A proline in a loop of the target, 4-oxalocrotonate tautomerase, sat at the centre of this site, with several side chains of a 77-residue minibinder gathered around it.

Target sequence: MPLARISVSHDTTDAALRAISDTVYEAMISVANVPLNDKFQILSRHAKGELIYPENGFLGVTYSDNIVFIQITWNAGRTAEIKKAFYRAVVDGIHTRSGLRKEDIIINLVEVQRENWSFGNGEMAFPPT

Starting binder sequence: DSLIENIDYHALSDDELLELARRVRRELREKKRYLREHPGLKGSSLYRYYRYDVHYFEHAALPQIARILEERRRARQ

Predicted starting complex, target first:
């Protein structure tokens, strides 16, 4: 039951943005045990200067103005192995389908408790066990 | 413990995947029966828990097992 926030530059083409959106969803299904059709995404385009990154790089990685931030909130409990496979699937898929540099794709996972979701009507969607 | 959320399905053998699918299908039948037989309990935690399990079994676990087995079958051809 994840929520994805995907932030791209304003000049990102519709085709590239669709490739990013589709790849994130498909990786969730194939690697991260997300149910089919559980797709919640916020896609945001940002003006020049509104996606900020270290100009001299970080941990040996150098970025460009084509940087993409992907923040995903999902339930805790997945293993490090699943998370590693997910990062790889997302990055490789976006690169293959859009041509974006792998270095420019930033992924942050925010793990939450199951009871932290309401999907409408003010109801707790997943009661604790 | 989550049967469906925390399993690395790609690490399981074909035989392990088939056994898991049999267990999941059995649980799916039992939980669907409970939901059908207790419509007056829709607000209860147990009913909502079972609806969650049915959703995950049908839309995550079983489809993923099927995808992996088919991918492996094609790779052997």
């Amino acid at each position: 039951m994840p929520l994805a926030r995907i932030s791209v530059s304003h000049d990102t083409t519709d085709a590239a943005l669709r490739a990013i959106s589709d790849t994130v969803y498909e990786a969730m299904i194939s690697v991260a045990n997300v149910p089919l059709n559980d797709k919640f995404q916020i896609l945001s385009r940002h003006a020049k200067g509104e996606l900020i990154y270290p100009e001299n790089g970080f941990l040996g990685v150098t970025y460009s103005d084509n940087i993409v931030f992907i923040q995903i909130t999902w339930n805790a409990g997945r293993t490090a192995e699943i998370k590693k496979a997910f990062y790889r699937a997302v990055v490789d898929g976006i690169h293959t389908r859009s041509g974006l540099r792998k270095e420019d794709i930033i992924i942050n996972l925010v793990e939450v408790q199951r009871e932290n979701w309401s999907f409408g009507n003010g109801e707790m969607a997943f009661p604790p066990t | 413990d989550s049967l469906i959320e925390n399993i690395d399905y790609h690490a399981l053998s074909d035989d392990e995947l088939l056994e898991l699918a049999r267990r999941v299908r059995r649980e799916l039948r039992e939980k669907k029966r409970y939901l059908r037989e207790h419509p007056g309990l829709k607000g209860s935690s147990l009913y909502r828990y079972y609806r969650y399990d049915v959703h995950y079994f049908e839309h995550a676990a079983l489809p993923q097992i099927a995808r992996i087995l088919e991918e492996r079958r094609r790779a052997r051809q």

The binder's second helix covered that proline, Pro35, and reached the target's C-terminal tail, while its N-terminal loop ran past target Asn33. All structures and binding outcomes here were computed, not measured. Each mutant was made from, and ranked against, the best design so far, called the parent.

## Arg48 to Lys, Tyr56 to Phe

In the binder's second helix, Arg48 rested on target Pro127 and Tyr56 on target Pro35. With Lys and Phe in their places, predicted binding improved, and both changes were kept. The proline contacts remained, and Phe56 also reached target Asn33. Losing the hydroxyl may have let the ring settle better, but neither change was tested alone.

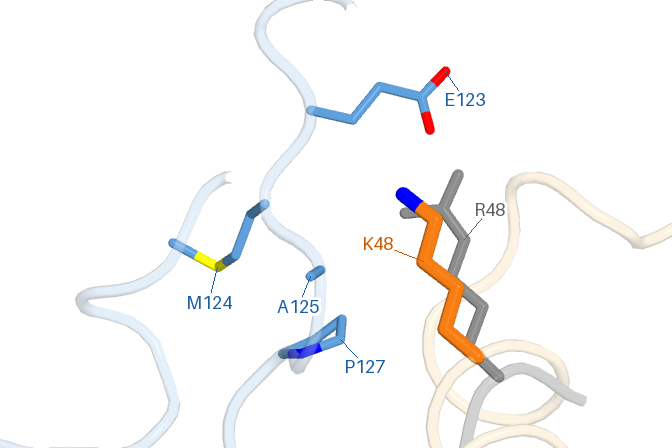
Arg48 to Lys, with the old side chain gray, the new one orange, and target Glu123, Met124, Ala125 and Pro127 blue. Dashes in these pictures mark polar contacts in a single prediction; the discussion ignores those that don't recur across predictions.

## Tyr52 to Phe, Arg67 to Leu

Along the same helix, Tyr52 lay against target Arg114 and Phe126, while Arg67 grazed target Ile29 and Leu36. This mutant was predicted to be a far worse binder than the parent. It could not be placed reliably on the target, so the cost of removing the hydroxyl could not be separated from that of removing the charge.

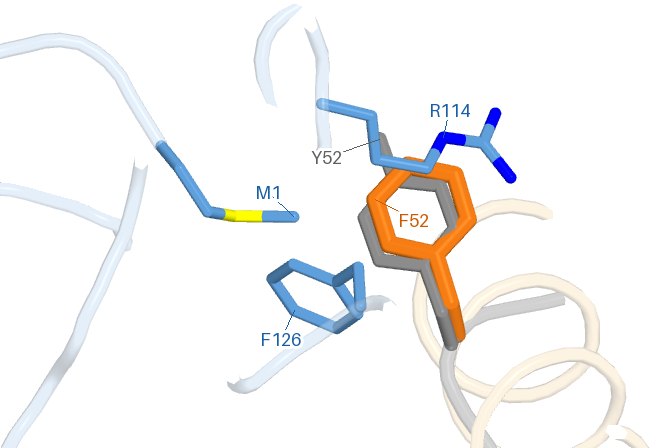
Tyr52 to Phe, with target Met1, Arg114 and Phe126.

## Ile7 to Arg, Pro63 to Val

The backbone of binder loop residue Ile7 hydrogen-bonded to target Asn33, and Pro63 in the helix met target Leu36. Given both changes, the mutant was expected to fall far short of the parent in binding. No dependable complex emerged. Either a new charge in the loop or an altered helix shape could have been responsible.

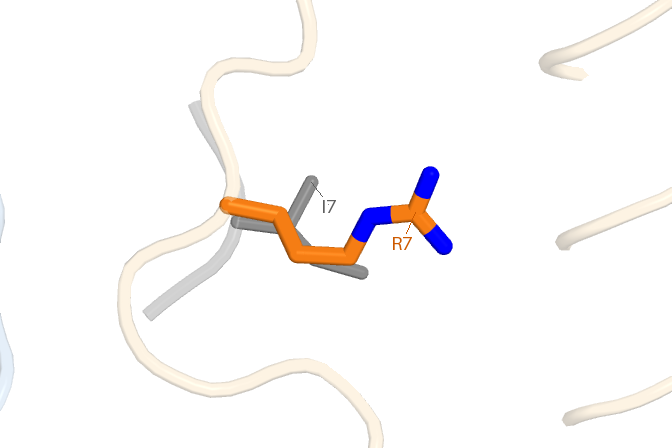
Ile7 to Arg, laid onto the parent's pose, with no target residue near enough to draw.

## Tyr9 to Gln, Ala60 to Arg

Tyr9, in the binder's loop, leaned on target Asn33, and Ala60, in the helix, sat against target Pro35. Together the changes were predicted to be highly detrimental to binding. The mutant's position on the target was uncertain. Arginine plausibly overfilled the space a methyl group had occupied, though the lost ring could also have mattered.

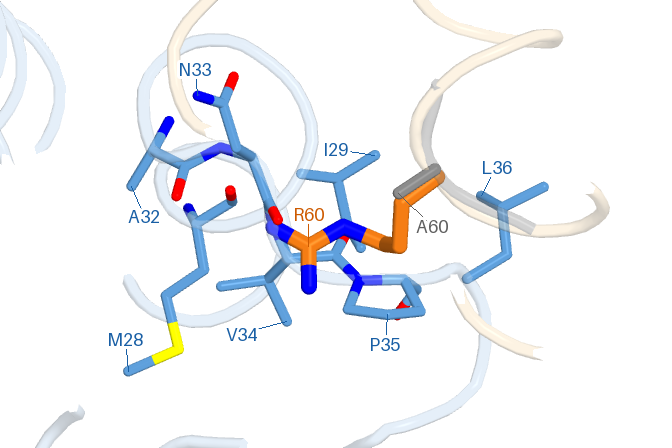
Ala60 to Arg, laid onto the parent's pose, with target residues including Ile29, Asn33, Pro35 and Leu36.

## Tyr9 to Thr

Here the binder's Tyr9, which lay against target Asn33, was changed alone. The computed verdict was a probably worse binder. Thr9 only brushed that asparagine, and the salt bridge from binder Glu5 to target Arg114 disappeared. The large ring seemed to help hold the loop in place.

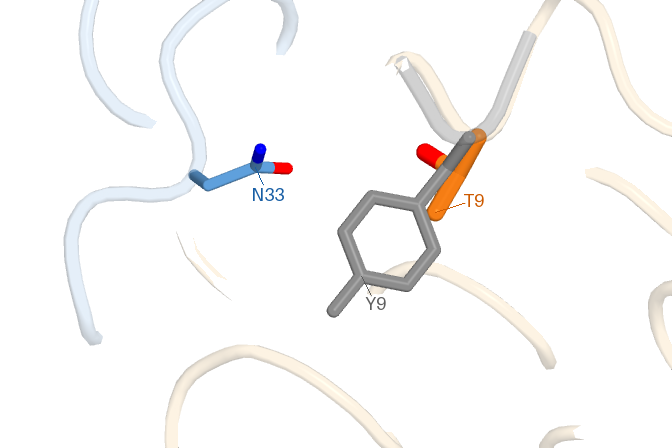
Tyr9 to Thr, beside target Asn33.

## Glu5 to Asn

Binder Glu5 paired its charge with target Arg114 and hydrogen-bonded through its backbone to target Asn33. The modelled complex bearing Asn5 was likely looser than the parent's. The backbone bond survived, but the salt bridge went, as did the contact of binder Asp8 with target Ile82. A shorter, neutral amide was probably a poor partner for the arginine.

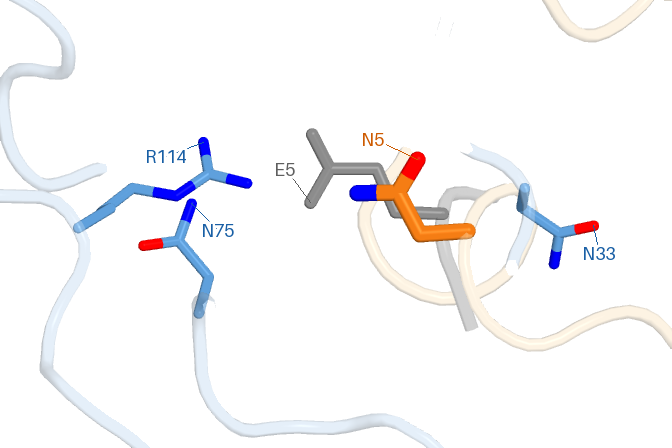
Glu5 to Asn, with target Asn33, Asn75 and Arg114.

## His59 to Asn

His59, in the binder's helix, touched target Pro35 and shared a backbone-to-backbone hydrogen bond with target Leu36. With asparagine there, predicted binding improved, and the change was carried forward. Asn59 made the same contacts, so they did not explain the gain.

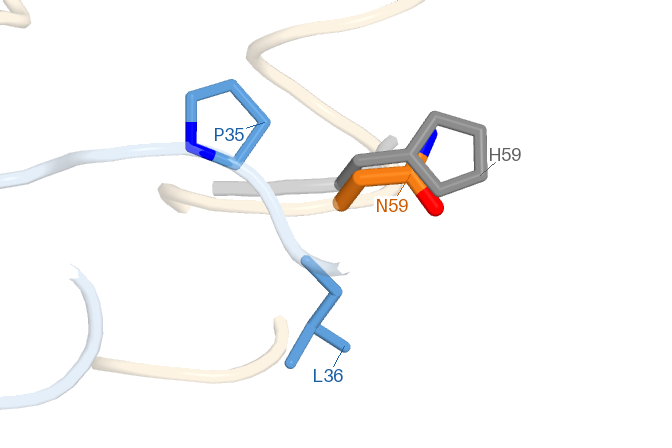
His59 to Asn, with target Pro35 and Leu36.

## Asn59 to Tyr, Pro63 to Val

Binder Asn59 engaged target Pro35 and Leu36, and Pro63, a helical turn later, rested on the same leucine. The mutant ranked as a far worse predicted binder than the parent and had no trustworthy placement. Valine at 63 had now appeared in two large losses, which cast suspicion on it, although the bulky tyrosine could also have crowded the target's loop.

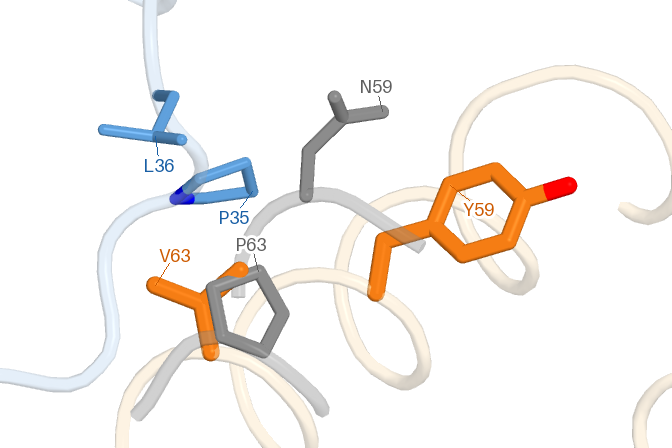
Asn59 to Tyr and Pro63 to Val, laid onto the parent's pose, with target Pro35 and Leu36.

## Asn6 to Glu, Asn59 to Gln

Binder Asn6 lay against target Gly77 and Arg78 and hydrogen-bonded to their backbone, while Asn59 met target Pro35 and Leu36. Given these longer side chains, binding was expected to fall short of the parent's. Gln59 preserved its contacts, whereas Glu6 lost the hydrogen bonds and touched only the glycine. Glutamate lacks the amide's donor group, a possible cause that this pair could not isolate.

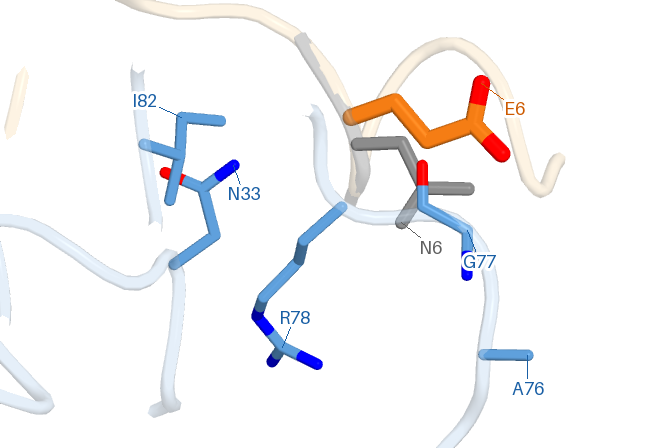
Asn6 to Glu, with target residues including Ala76, Gly77 and Arg78.

## Ser45 to Pro, Tyr49 to Arg

Early in the binder's second helix, Ser45 touched target Pro127. Tyr49 hydrogen-bonded to that proline's backbone and contacted target Arg114, Phe126 and Thr129. The pair of changes was predicted to benefit binding, and both entered the parent.

Pro45 met target Pro127 and Thr129, while Arg49 retained only the threonine. Proline may have stiffened this part of the binder, and arginine may have suited the end of the target chain, but their separate effects were unknown.

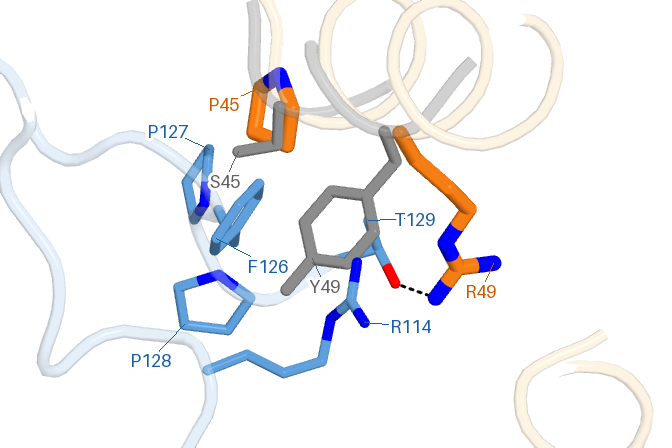
Tyr49 to Arg and Ser45 to Pro, with target Arg114 and Phe126 through Thr129.

## Ile7 to Thr

Binder Ile7 held target Asn33 through a backbone hydrogen bond. Threonine was computed to be a probably neutral change, and the parent stayed as it was. The bond persisted, as suited a main-chain interaction, although binder Asn6 lost its hold on target Arg78.

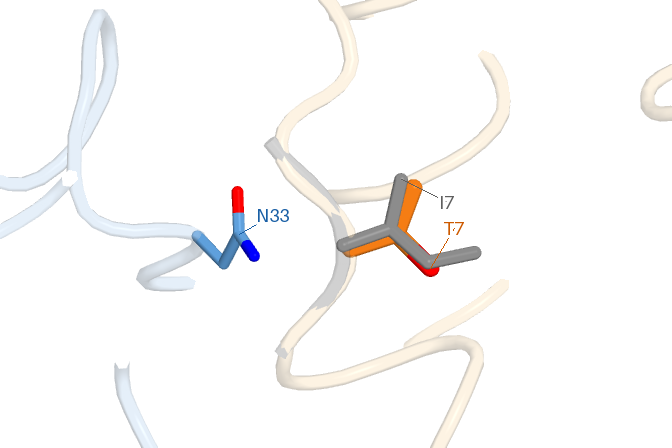
Ile7 to Thr, beside target Asn33.

## Asp8 to Leu

Asp8, in the binder's loop, rested against Ile82 in a target helix. The complex with Leu8 was predicted to be looser than the parent's. Leucine kept that contact and added target Glu81, so lost packing did not account for the result. Aspartate may have better suited the loop's shape or its exposure to water.

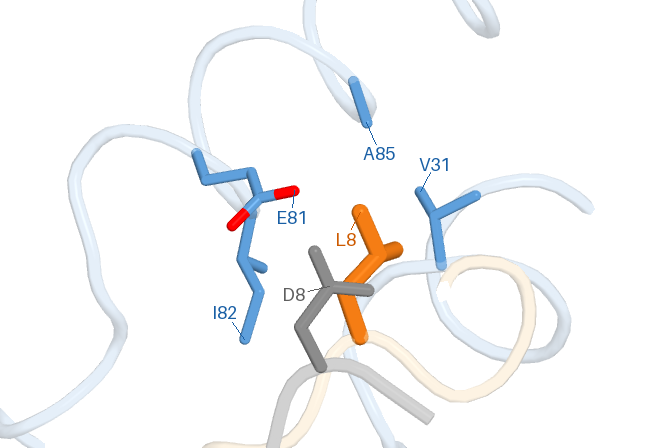
Asp8 to Leu, with target Val31, Glu81, Ile82 and Ala85.

## Lys48 to Phe, Ala60 to Gln

Binder Lys48 hydrogen-bonded to the backbone of target Met124 and lay along target Pro127, while Ala60 faced target Pro35. With these changes, predicted binding worsened sharply, and no reliable arrangement was found. Phenylalanine could not supply lysine's hydrogen bond. A longer residue at 60 had also accompanied a large loss again, suggesting limited room there without proving it.

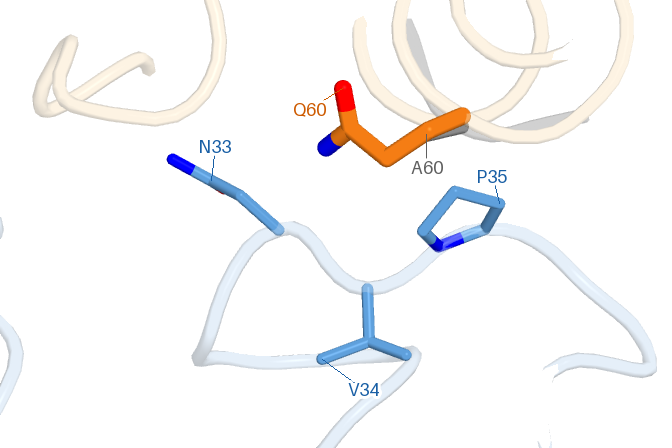
Ala60 to Gln, with target Asn33, Val34 and Pro35.

## Arg67 to Val

Arg67, late in the binder's helix, made only glancing contact with target Ile29. The valine mutant was a worse predicted binder than the parent. Val67 had no lasting target contact, and binder Tyr9 left target Asn33, although binder Lys48 gained a salt bridge to target Glu123. The effect may have been indirect, with the long, charged arginine helping to stabilize or position the helix.

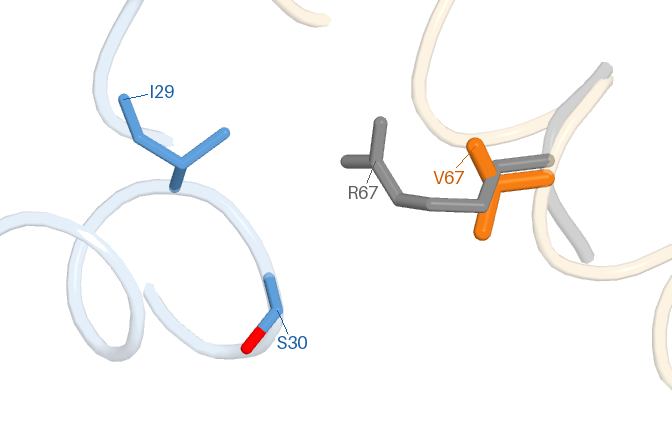
Arg67 to Val, with target Ile29 and Ser30.

## His55 to Tyr

His55, midway along the binder's helix, touched target Pro35 and Asp38 and hydrogen-bonded to the aspartate. Tyrosine was predicted to be detrimental to binding. It kept only the proline contact, probably because its longer reach could not place a donor where the imidazole had.

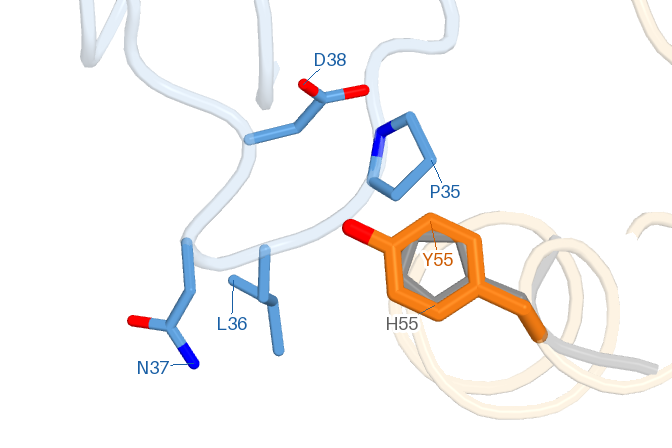
His55 to Tyr, with target Pro35, Leu36, Asn37 and Asp38.

## Ile4 to Gly

Ile4, in the binder's loop, only skimmed target Asn33. The computed verdict on glycine was a probably better binder, which became the parent. Gly4 remained at the edge of the interface, while binder Asn6 lost target Arg78 and binder Asp8 lost target Ile82. The contacts did not explain the gain, though glycine's flexibility may have eased strain in the loop.

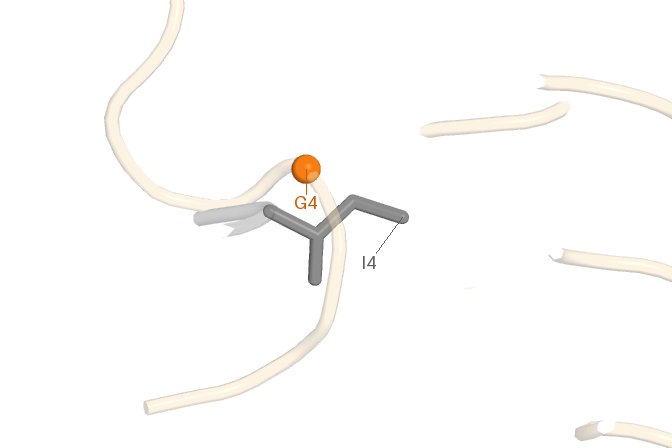
Ile4 to Gly, with no target residue near enough to draw.

## Asp1 to Asn, Ile7 to Tyr

Binder Asp1 lightly touched target Arg114, and the backbone of Ile7 bonded to target Asn33. The modelled complex with both changes was likely looser than the parent's.

Tyr7 kept the backbone bond, but Asn1 had no persistent partner, and binder His10 lost its hydrogen bond to target Ser30. New contacts from binder Glu5 and Asn6 to target Arg78, and a hydrogen bond from binder Arg49 to target Thr129, apparently did not compensate. Either the lost charge or the added ring may have shifted the loop.

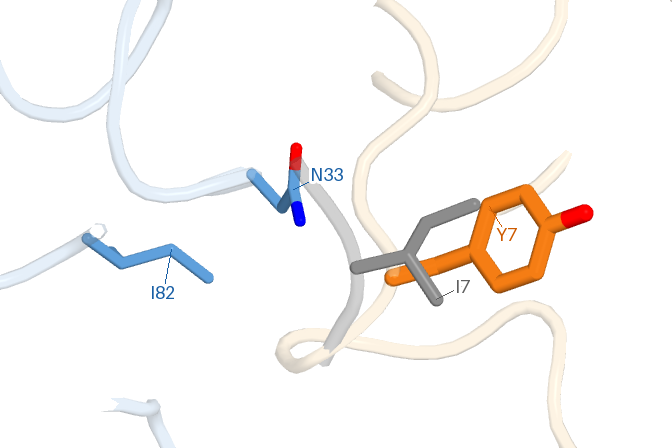
Ile7 to Tyr, with target Asn33 and Ile82.

## Tyr9 to Arg

The ring of binder Tyr9 still lay against target Asn33. With arginine there, predicted binding worsened greatly. Arg9 hydrogen-bonded to that asparagine, binder Asn6 regained its bond to target Arg78, and binder Phe56 regained target Pro35, while binder His55 lost its packing against target Asp38. Taken with the threonine result, this suggested that position 9 needed a flat ring more than a polar partner.

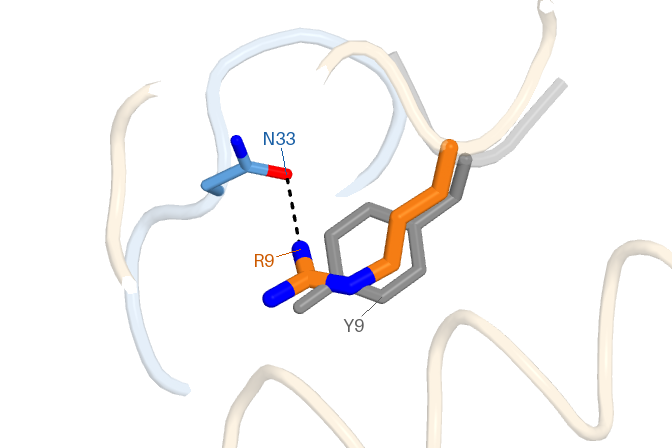
Tyr9 to Arg, beside target Asn33.

## Phe56 to Arg, Pro63 to Val

In the parent's helix, Phe56 rested on target Asn33 and Pro63 on target Leu36. Given these changes, binding was expected to fall far short of the parent's. Arg56 met target Pro35 instead, and Val63 retained the leucine. Farther away, binder His10 lost its bond to target Ser30 and binder Pro45 lost target Thr129, hinting at a broader shift. Valine at 63 was never tried alone, so its share remained uncertain.

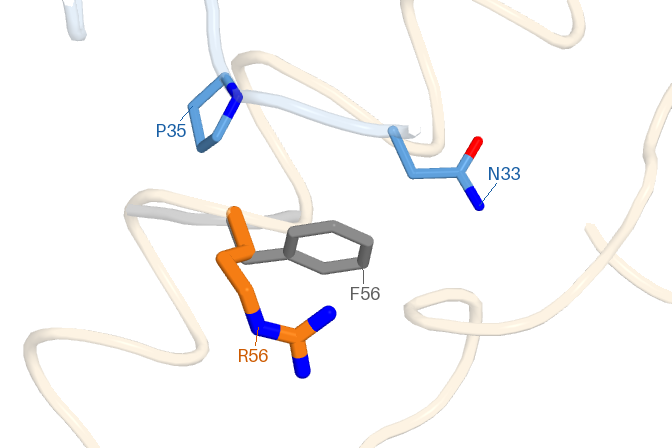
Phe56 to Arg, with target Asn33 and Pro35.

## What the predictions favored

The best design was the parent established by Ile4 to Gly, which also carried Ser45 to Pro, Arg48 to Lys, Tyr49 to Arg, Tyr56 to Phe and His59 to Asn. Its predicted binding ranked far above the start's, and its interface was modelled with confidence.

Final binder sequence: DSLGENIDYHALSDDELLELARRVRRELREKKRYLREHPGLKGSPLYKRYRYDVHFFENAALPQIARILEERRRARQ

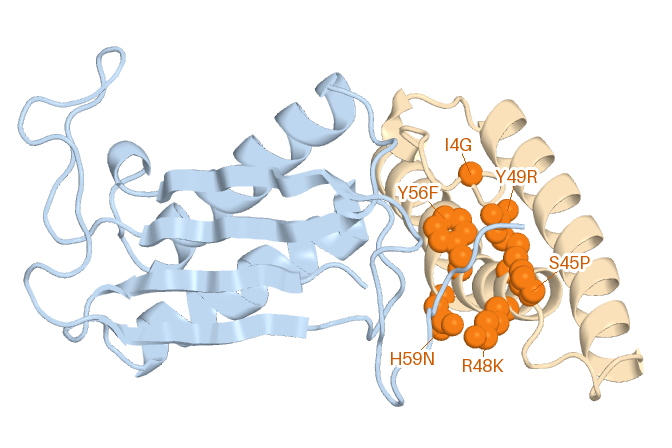
The whole final complex, with the target pale blue, the binder pale orange, and side chains that differ from the start as orange spheres.

Around target Asn33, Pro35 and Leu36, the predictions favored a closely fitting binder helix, with phenylalanine at 56, a compact asparagine at 59, a small alanine at 60 and proline at 63. Histidine at 55 supplied a hydrogen bond to target Asp38. At the target's tail, the preferred binder residues were Pro45, Lys48, Arg49 and Tyr52, with the lysine pairing with target Glu123 and the tyrosine lying against target Phe126. Of these positions, only 55 and 59 were tested singly.

In the binder's loop, the predictions favored an acid at 5 for target Arg114, an aromatic ring at 9 for target Asn33, glycine at 4 and aspartate at 8. Position 7 worked through its backbone and tolerated threonine. Binder His10 and Gln64 hydrogen-bonded to the backbone of target Ser30 and were never varied.

The predictions argued against removing the charge at 5 or the ring at 9, and against leucine at 8, tyrosine at 55 or valine at 67. On the weaker evidence of paired changes, they also disfavored long side chains at 60 and valine at 63, where the helix met the target's central proline and its neighboring leucine.